The binder covered a largely hydrophobic patch on a putative pre-16S rRNA nuclease from the Patescibacteria group. The patch consisted of β-strands, a connecting loop and neighboring helices, with charged residues around its rim. Every structure and binding outcome described here was computed rather than measured.

Target sequence: MRILGIDYGDKKIGLAFGDSTVGVAVPLDVVPNRGEETIRVFAKRVSAEDIDMIVVGVPLSTGGHHSSAQLDKTRAFIKALEGAISIPVVEEDESYTTAESIRLQREEGSDAEEDALAAMLIVQQYLGRRIERT

Starting minibinder, 92 residues: SAEAMEKFAKIVKRLIKEIHDIAMASKQIREWRKAGRMKEANALRKEFFKDANAKLAEVKKLRGAKGLADYEISFYDMLIDFLQELKEMNSN

Predicted starting complex, target first:
């Protein structure tokens, strides 16, 4: 499976690409979060790059710096994304992970490499869990 | 930098595609052996080792470049390990 990984943020969104057959992930890009315009860009990218699934990092189990408001925003984004595409969108819990640590350090405008690296780590965690189950 | 990341992403998407195809050949060899189709399996095994060895050499050369970021090194090491595991699975 070809996987698009997403590290959702209010201002910027980190992107990564993964392959479940090879079991690897790479950072791709960082795009500005422009709401509905960004959703349309992702729908076009999914089709153009033959993406089979999207994985979105969510802070499900912590009460740290990730509030319920951040989770609500991320799930609203997921819902909007699901309305624009026909492929699965999967949540990946990133509580107490390296991706969560990067996200916390960048709360005031981290560089673009950090956002894309967080997305890469989200996909790596997802692939690690899938490999263990199979 | 963002520009370096974009250049790296182009190279690695190609590598992932090509290594994915090598992994599918490894799967097909196992399926043909399981079905008793040994002539087809042995012919594909020869092509598989040719392709896997060429790709492994290419990835090792990329791994050896100067100035790689830590995540680039980690990525190439994972590909090397994966290709080596595929070769081991098909060495019998």
């Amino acid at each position: 499976m070809r996987i698009l990984g997403i590290d959702y943020g209010d201002k910027k969104i980190g992107l990564a690409f993964g392959d479940s057959t090879v079991g690897v992930a790479v950072p791709l890009d960082v795009v500005p979060n422009r709401g509905e315009e960004t959703i349309r860009v992702f729908a076009k990218r999914v089709s153009a790059e033959d993406i089979d699934m999207i994985v979105v990092g969510v802070p499900l189990s912590t009460g740290g710096h990730h509030s319920s408001a951040q989770l609500d925003k991320t799930r609203a984004f997921i819902k909007a994304l699901e309305g624009a595409i026909s492929i699965p969108v999967v949540e990946e819990d990133e509580s107490y992970t390296t991706a969560e640590s990067i996200r916390l350090q960048r709360e005031e405008g981290s560089d673009a490499e950090e956002d894309a690296l967080a997305a890469m780590l989200i996909v790596q965690q997802y692939l690690g869990r899938r490999i263990e189950r199979t | 930098s963002a520009e370096a990341m974009e250049k790296f992403a182009k190279i690695v998407k190609r590598l992932i595609k090509e290594i994915h195809d090598i992994a599918m050949a490894s799967k097909q060899i196992r399926e043909w052996r399981k079905a008793g189709r040994m002539k087809e399996a042995n012919a594909l095994r020869k092509e598989f080792f040719k392709d896997a060895n060429a790709k492994l050499a290419e990835v090792k050369k990329l791994r050896g470049a100067k100035g790689l970021a830590d995540y680039e090194i980690s990525f190439y090491d994972m590909l090397i390990d994966f290709l080596q595991e595929l070769k081991e699975m098909n060495s019998n």

Helix 1 of the binder lay along target residues F17 to L28, and helix 3 added contacts around the target's V24 and P27. Each variant was compared with the parent sequence, the best design up to that point, and only a mutation that improved on it was carried forward.

K13->R produced no appreciable change in predicted binding. In helix 1, K13 had rested against the target's F17 and formed a salt bridge with its E49. Arginine preserved the positive charge, but it could not be placed reliably, so whether it preserved those contacts was unclear.

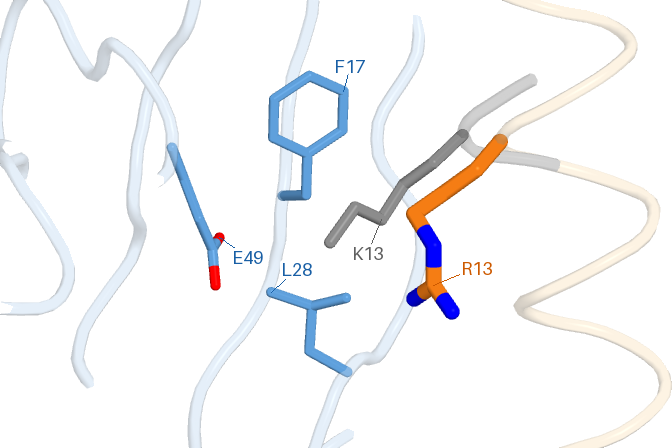
K13->R is shown with the old side chain in gray, the new one in orange, and target residues F17, L28 and E49 in blue. The close-ups each come from a single predicted structure, whose polar contacts are dashed; the discussion ignores those that don't recur across predictions.

With S1->R installed, the variant was predicted to be an equivalent binder. The N-terminal serine had made a backbone hydrogen bond with the target's E113, whereas arginine lay against that residue without forming a salt bridge. One modest contact had apparently replaced another.

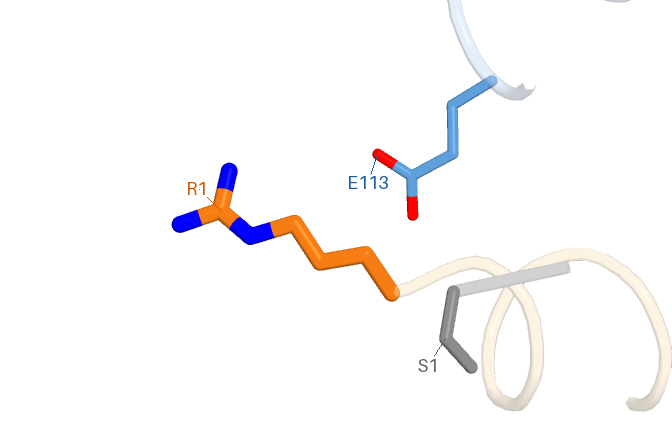
S1->R is shown beside target residue E113.

When the binder acquired H20->F, the modelled complex was less stable. H20, in helix 1, had hydrogen-bonded to the target's D19 and leaned on its T21. The position of the phenylalanine was uncertain, but its ring had no polar group to offer the aspartate, which probably explained the loss.

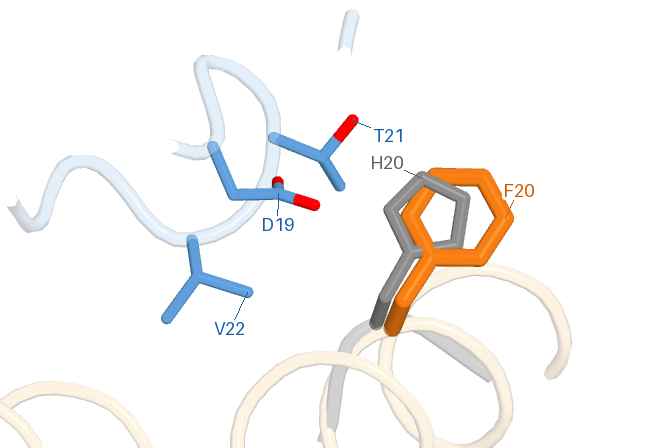
H20->F is overlaid on the parent's pose, with target residues D19, T21 and V22.

According to the model, I16->M likely diminished binding. I16 sat in the middle of helix 1, fitted against the target's F17, D19 and V24. Methionine could not be located with confidence. Since it is also nonpolar, the result suggested that shape mattered here as well as hydrophobicity.

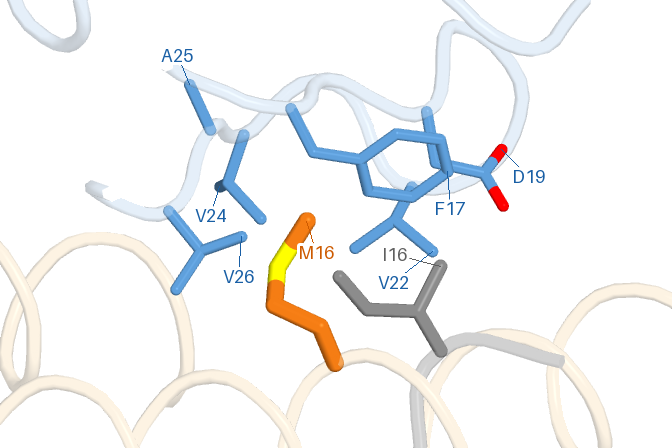
I16->M is shown among target residues F17, D19, V22, V24, A25 and V26.

I16->H gave a worse binder in the prediction. No dependable arrangement emerged for histidine in place of the isoleucine's contacts with target F17, D19 and V24. A flat, polar ring was presumably a poor substitute for a branched hydrocarbon.

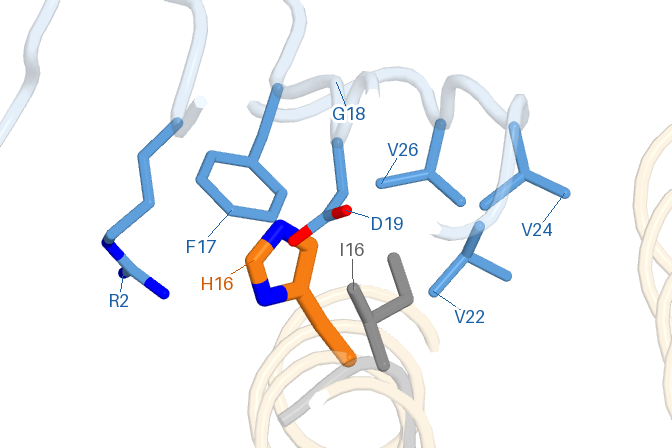
I16->H is overlaid on the parent's pose, with target residues including F17, D19, V24 and V26.

With E6->R in place, the variant was predicted to be a far superior binder. E6, early in helix 1, had made no lasting contact with the target, whereas arginine formed a salt bridge with the target's D29. Reversing the charge likely turned an unhelpful neighbor of this aspartate into a partner. R6 entered the parent sequence.

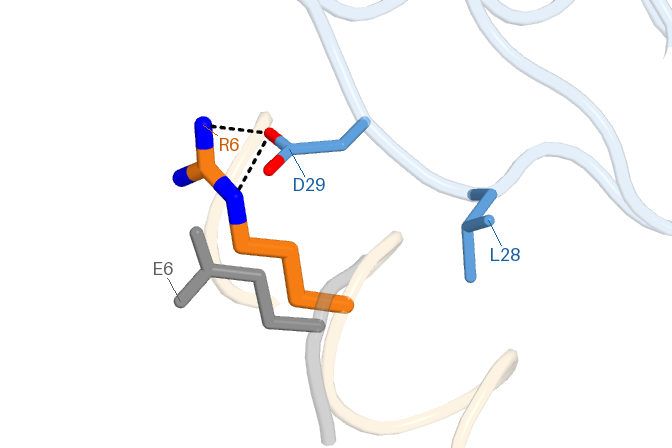
E6->R is shown with target residues L28 and D29.

After E85->D, the computed complex was about as stable as before. E85, in helix 3, had only grazed the target's R133, and the shorter aspartate had no consistent partner. So marginal a contact seemed to contribute little.

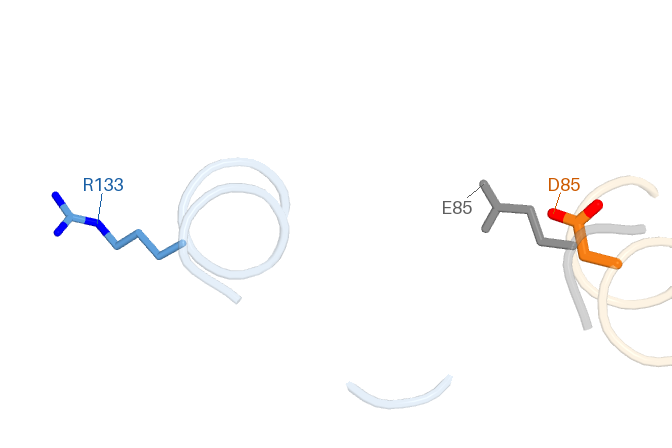
E85->D is shown near target residue R133.

The model indicated that I16->T likely diminished binding greatly. Threonine branches like isoleucine but is smaller and carries a hydroxyl group. Its placement was unresolved, but it probably could not cover the target's F17 and V24 as isoleucine had.

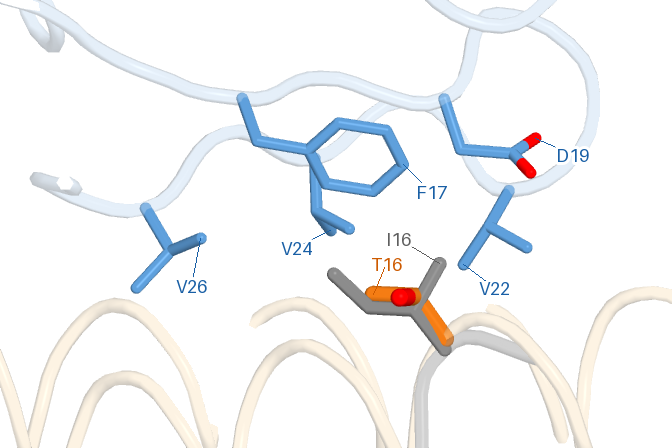
I16->T is overlaid on the parent's pose, with target residues F17, D19, V22, V24 and V26.

I19->W made a far worse binder by prediction. I19, in helix 1, had nestled against V22 in the target's loop. Tryptophan had no trustworthy modelled position, and its double ring may have been too bulky for this close approach.

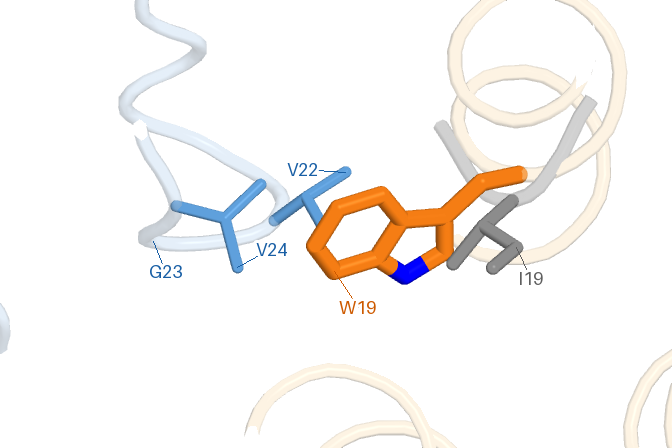
I19->W is overlaid on the parent's pose, with target residues V22, G23 and V24.

Carrying F75->E, the variant was predicted to be a superior binder. F75, in helix 3, had pressed against the target's V24, while glutamate only brushed target V24, A25, V26 and M120. Elsewhere, binder I16 gained contact with target V22 and binder M78 with target Q124, although binder K13 came near the like-charged target R2. Removing the ring perhaps let both helices settle more favorably. E75 joined R6 in the parent sequence.

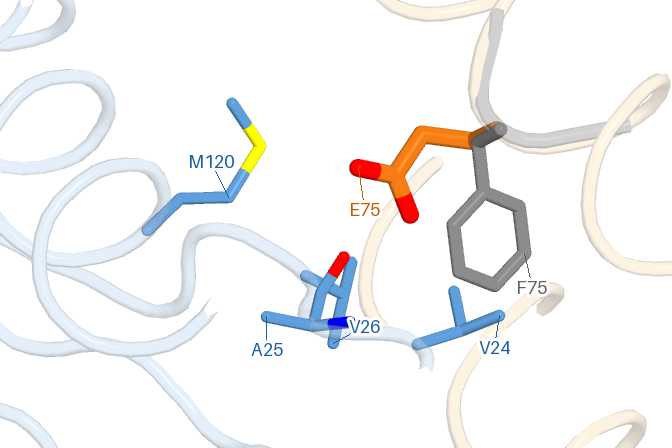
F75->E is shown with target residues V24, A25, V26 and M120.

Once the binder acquired E75->W, the modelled complex was much less stable. Where glutamate had made only glancing contacts, tryptophan lay against the target's A25, V26 and M120 and hydrogen-bonded to the A25 backbone. However, binder Y71 lost its contact with target P27, and binder M78 with target Q124. The large ring appeared to gain its own contacts at the expense of the rest of helix 3.

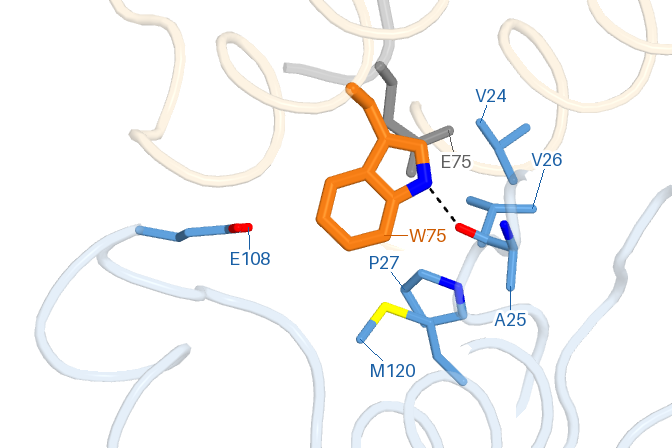
E75->W is shown with target residues including A25, V26, P27 and M120.

From what the model said, Y71->S likely weakened binding. The tyrosine in helix 3 had covered the target's P27 and L117, and serine kept no regular contact. Binder K13 was no longer close to target R2, but any relief of repulsion apparently did not repay the lost packing.

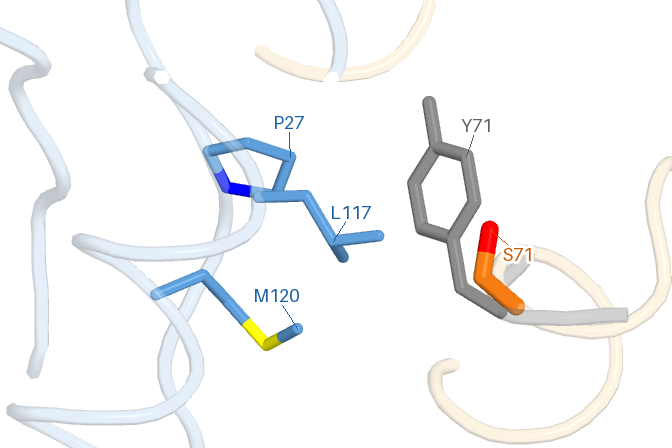
Y71->S is shown with target residues P27, L117 and M120.

K17->D yielded a better binder in the prediction. K17, in helix 1, had lacked a steady partner, whereas aspartate formed a salt bridge with the target's R2. That attraction seemed to outweigh the nearness of the target's acidic D19. Binder R6 also gained packing against target D29, while binder M78 parted from target Q124. D17 was added to the parent sequence.

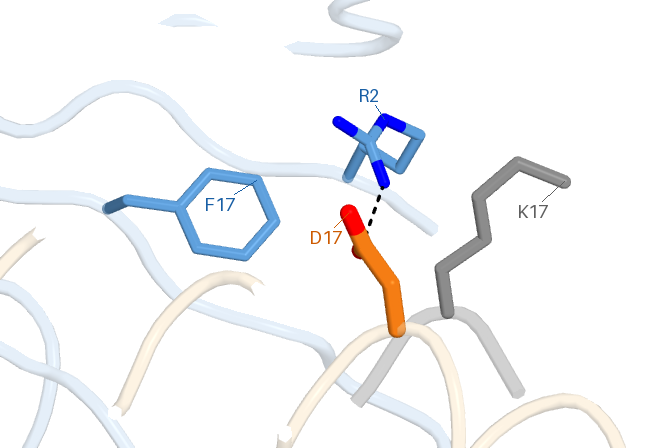
K17->D is shown with target residues R2 and F17.

With L79->R installed, the variant was expected to be a far inferior binder. L79, in helix 3, had sat against the target's V24. Arginine could not be positioned reliably, but bringing a long, charged side chain onto this nonpolar surface was the likely cost.

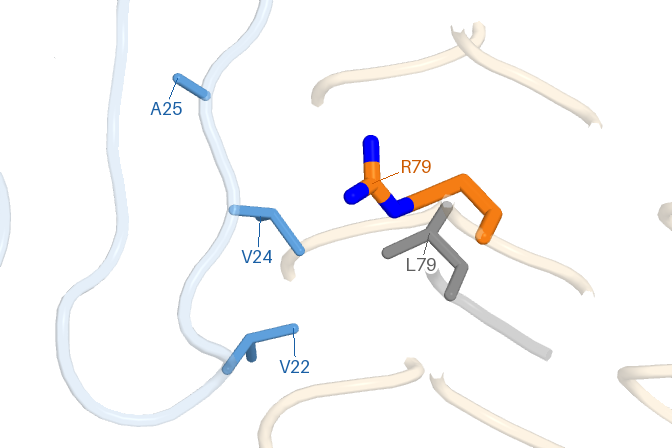
L79->R is shown with target residues V22, V24 and A25.

When the binder took on E75->V, the computed complex remained about as stable. Both side chains skimmed the target's V24, A25 and M120, and glutamate also reached its V26 and P27. Since valine did as well, the earlier gain at this position probably came from removing bulk rather than from adding charge. The parent sequence kept E75.

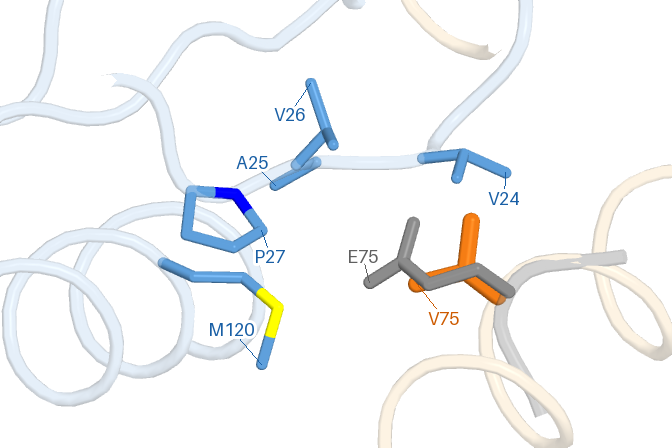
E75->V is shown with target residues V24, A25, V26, P27 and M120.

By the model's account, K13->Y likely had little effect on binding. Lysine had contacted target F17 and paired with target E49, while lying near the positive target R2. Tyrosine hydrogen-bonded to both R2 and E49 and rested on the target's R2, F17 and L28. These contacts may simply have balanced the lost salt bridge.

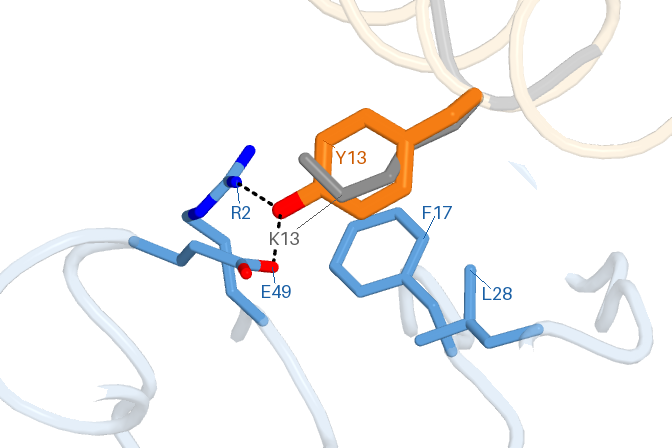
K13->Y is shown with target residues R2, F17, L28 and E49.

D70->Y left predicted binding essentially unchanged. D70, in helix 3, had not engaged the target consistently, and tyrosine added a backbone hydrogen bond with the target's E108. This bond lay outside the main patch and seemed to be worth little.

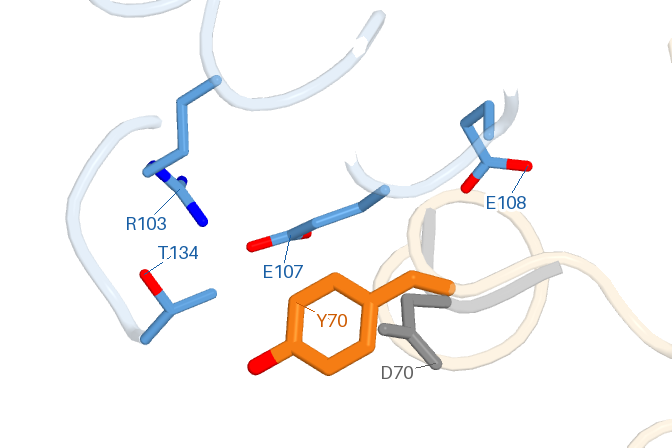
D70->Y is shown with target residues R103, E107, E108 and T134.

Bearing I29->T, the variant was predicted to be a comparable binder. Neither side chain at this helix 1 position made persistent contact with the target, consistent with a site away from the interface.

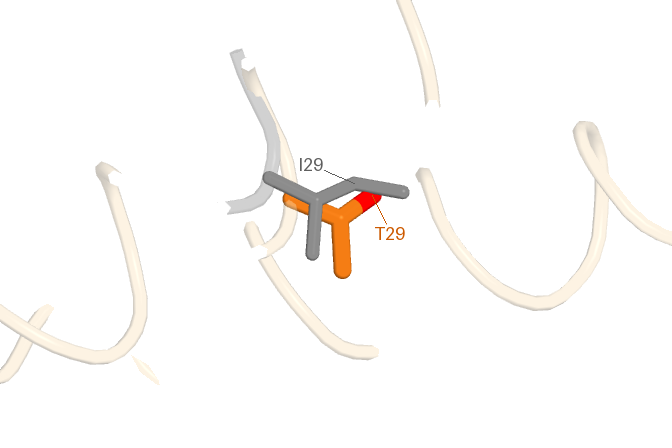
I29->T is shown with no target residue close enough to be drawn.

After A69->Y, the modelled complex was about as stable as the parent's. A69, in a binder loop, had no stable target contact, and tyrosine only just reached the target's E108. The added ring apparently found little to bind.

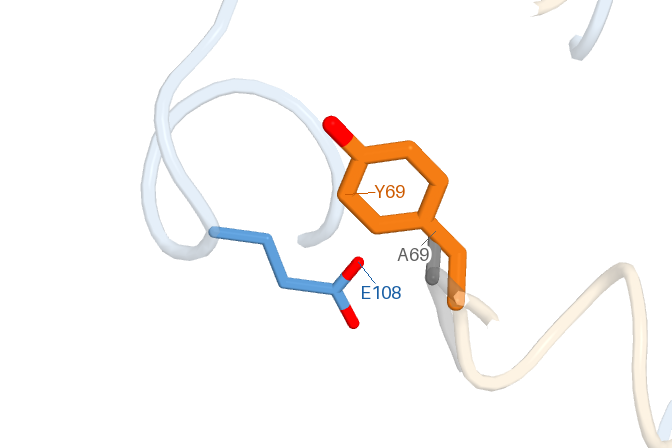
A69->Y is shown near target residue E108.

The best design of the series combined E6->R, K17->D and F75->E, and its predicted binding was far better than that of the starting sequence. Its interface was modelled with confidence.

Final sequence: SAEAMRKFAKIVKRLIDEIHDIAMASKQIREWRKAGRMKEANALRKEFFKDANAKLAEVKKLRGAKGLADYEISEYDMLIDFLQELKEMNSN

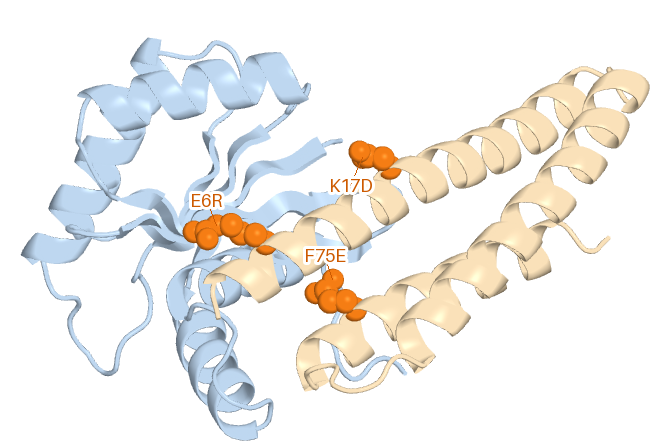
The whole final complex is shown with the target in pale blue, the binder in pale orange, and the side chains changed by E6->R, K17->D and F75->E as orange spheres.

The predictions favored a binder that covered the target's V22, V24, V26 and P27 with closely fitting hydrophobic side chains. On the binder, this meant isoleucine at 16 and 19, leucine at 79 and an aromatic ring at 71, with H20 supplying a hydrogen bond to target D19. Binder M5, F8, A9, V12, M24, M78 and F82 completed the modelled packing but were not varied. At the rim, the predictions favored complementary charges: arginine at binder position 6 for target D29, and aspartate at 17 for target R2. Binder position 13 accepted lysine, arginine or tyrosine, while the mutations at 1, 29, 69, 70 and 85 made little difference.

The changes to avoid in the binder were polar or differently shaped residues at 16, great bulk at 19, a nonpolar ring at 20, a small residue at 71 and a positive charge at 79. At position 75, glutamate or valine was preferred to an aromatic ring, even one that made more contacts of its own, so the side chain there was best judged by the predicted fit of the whole interface.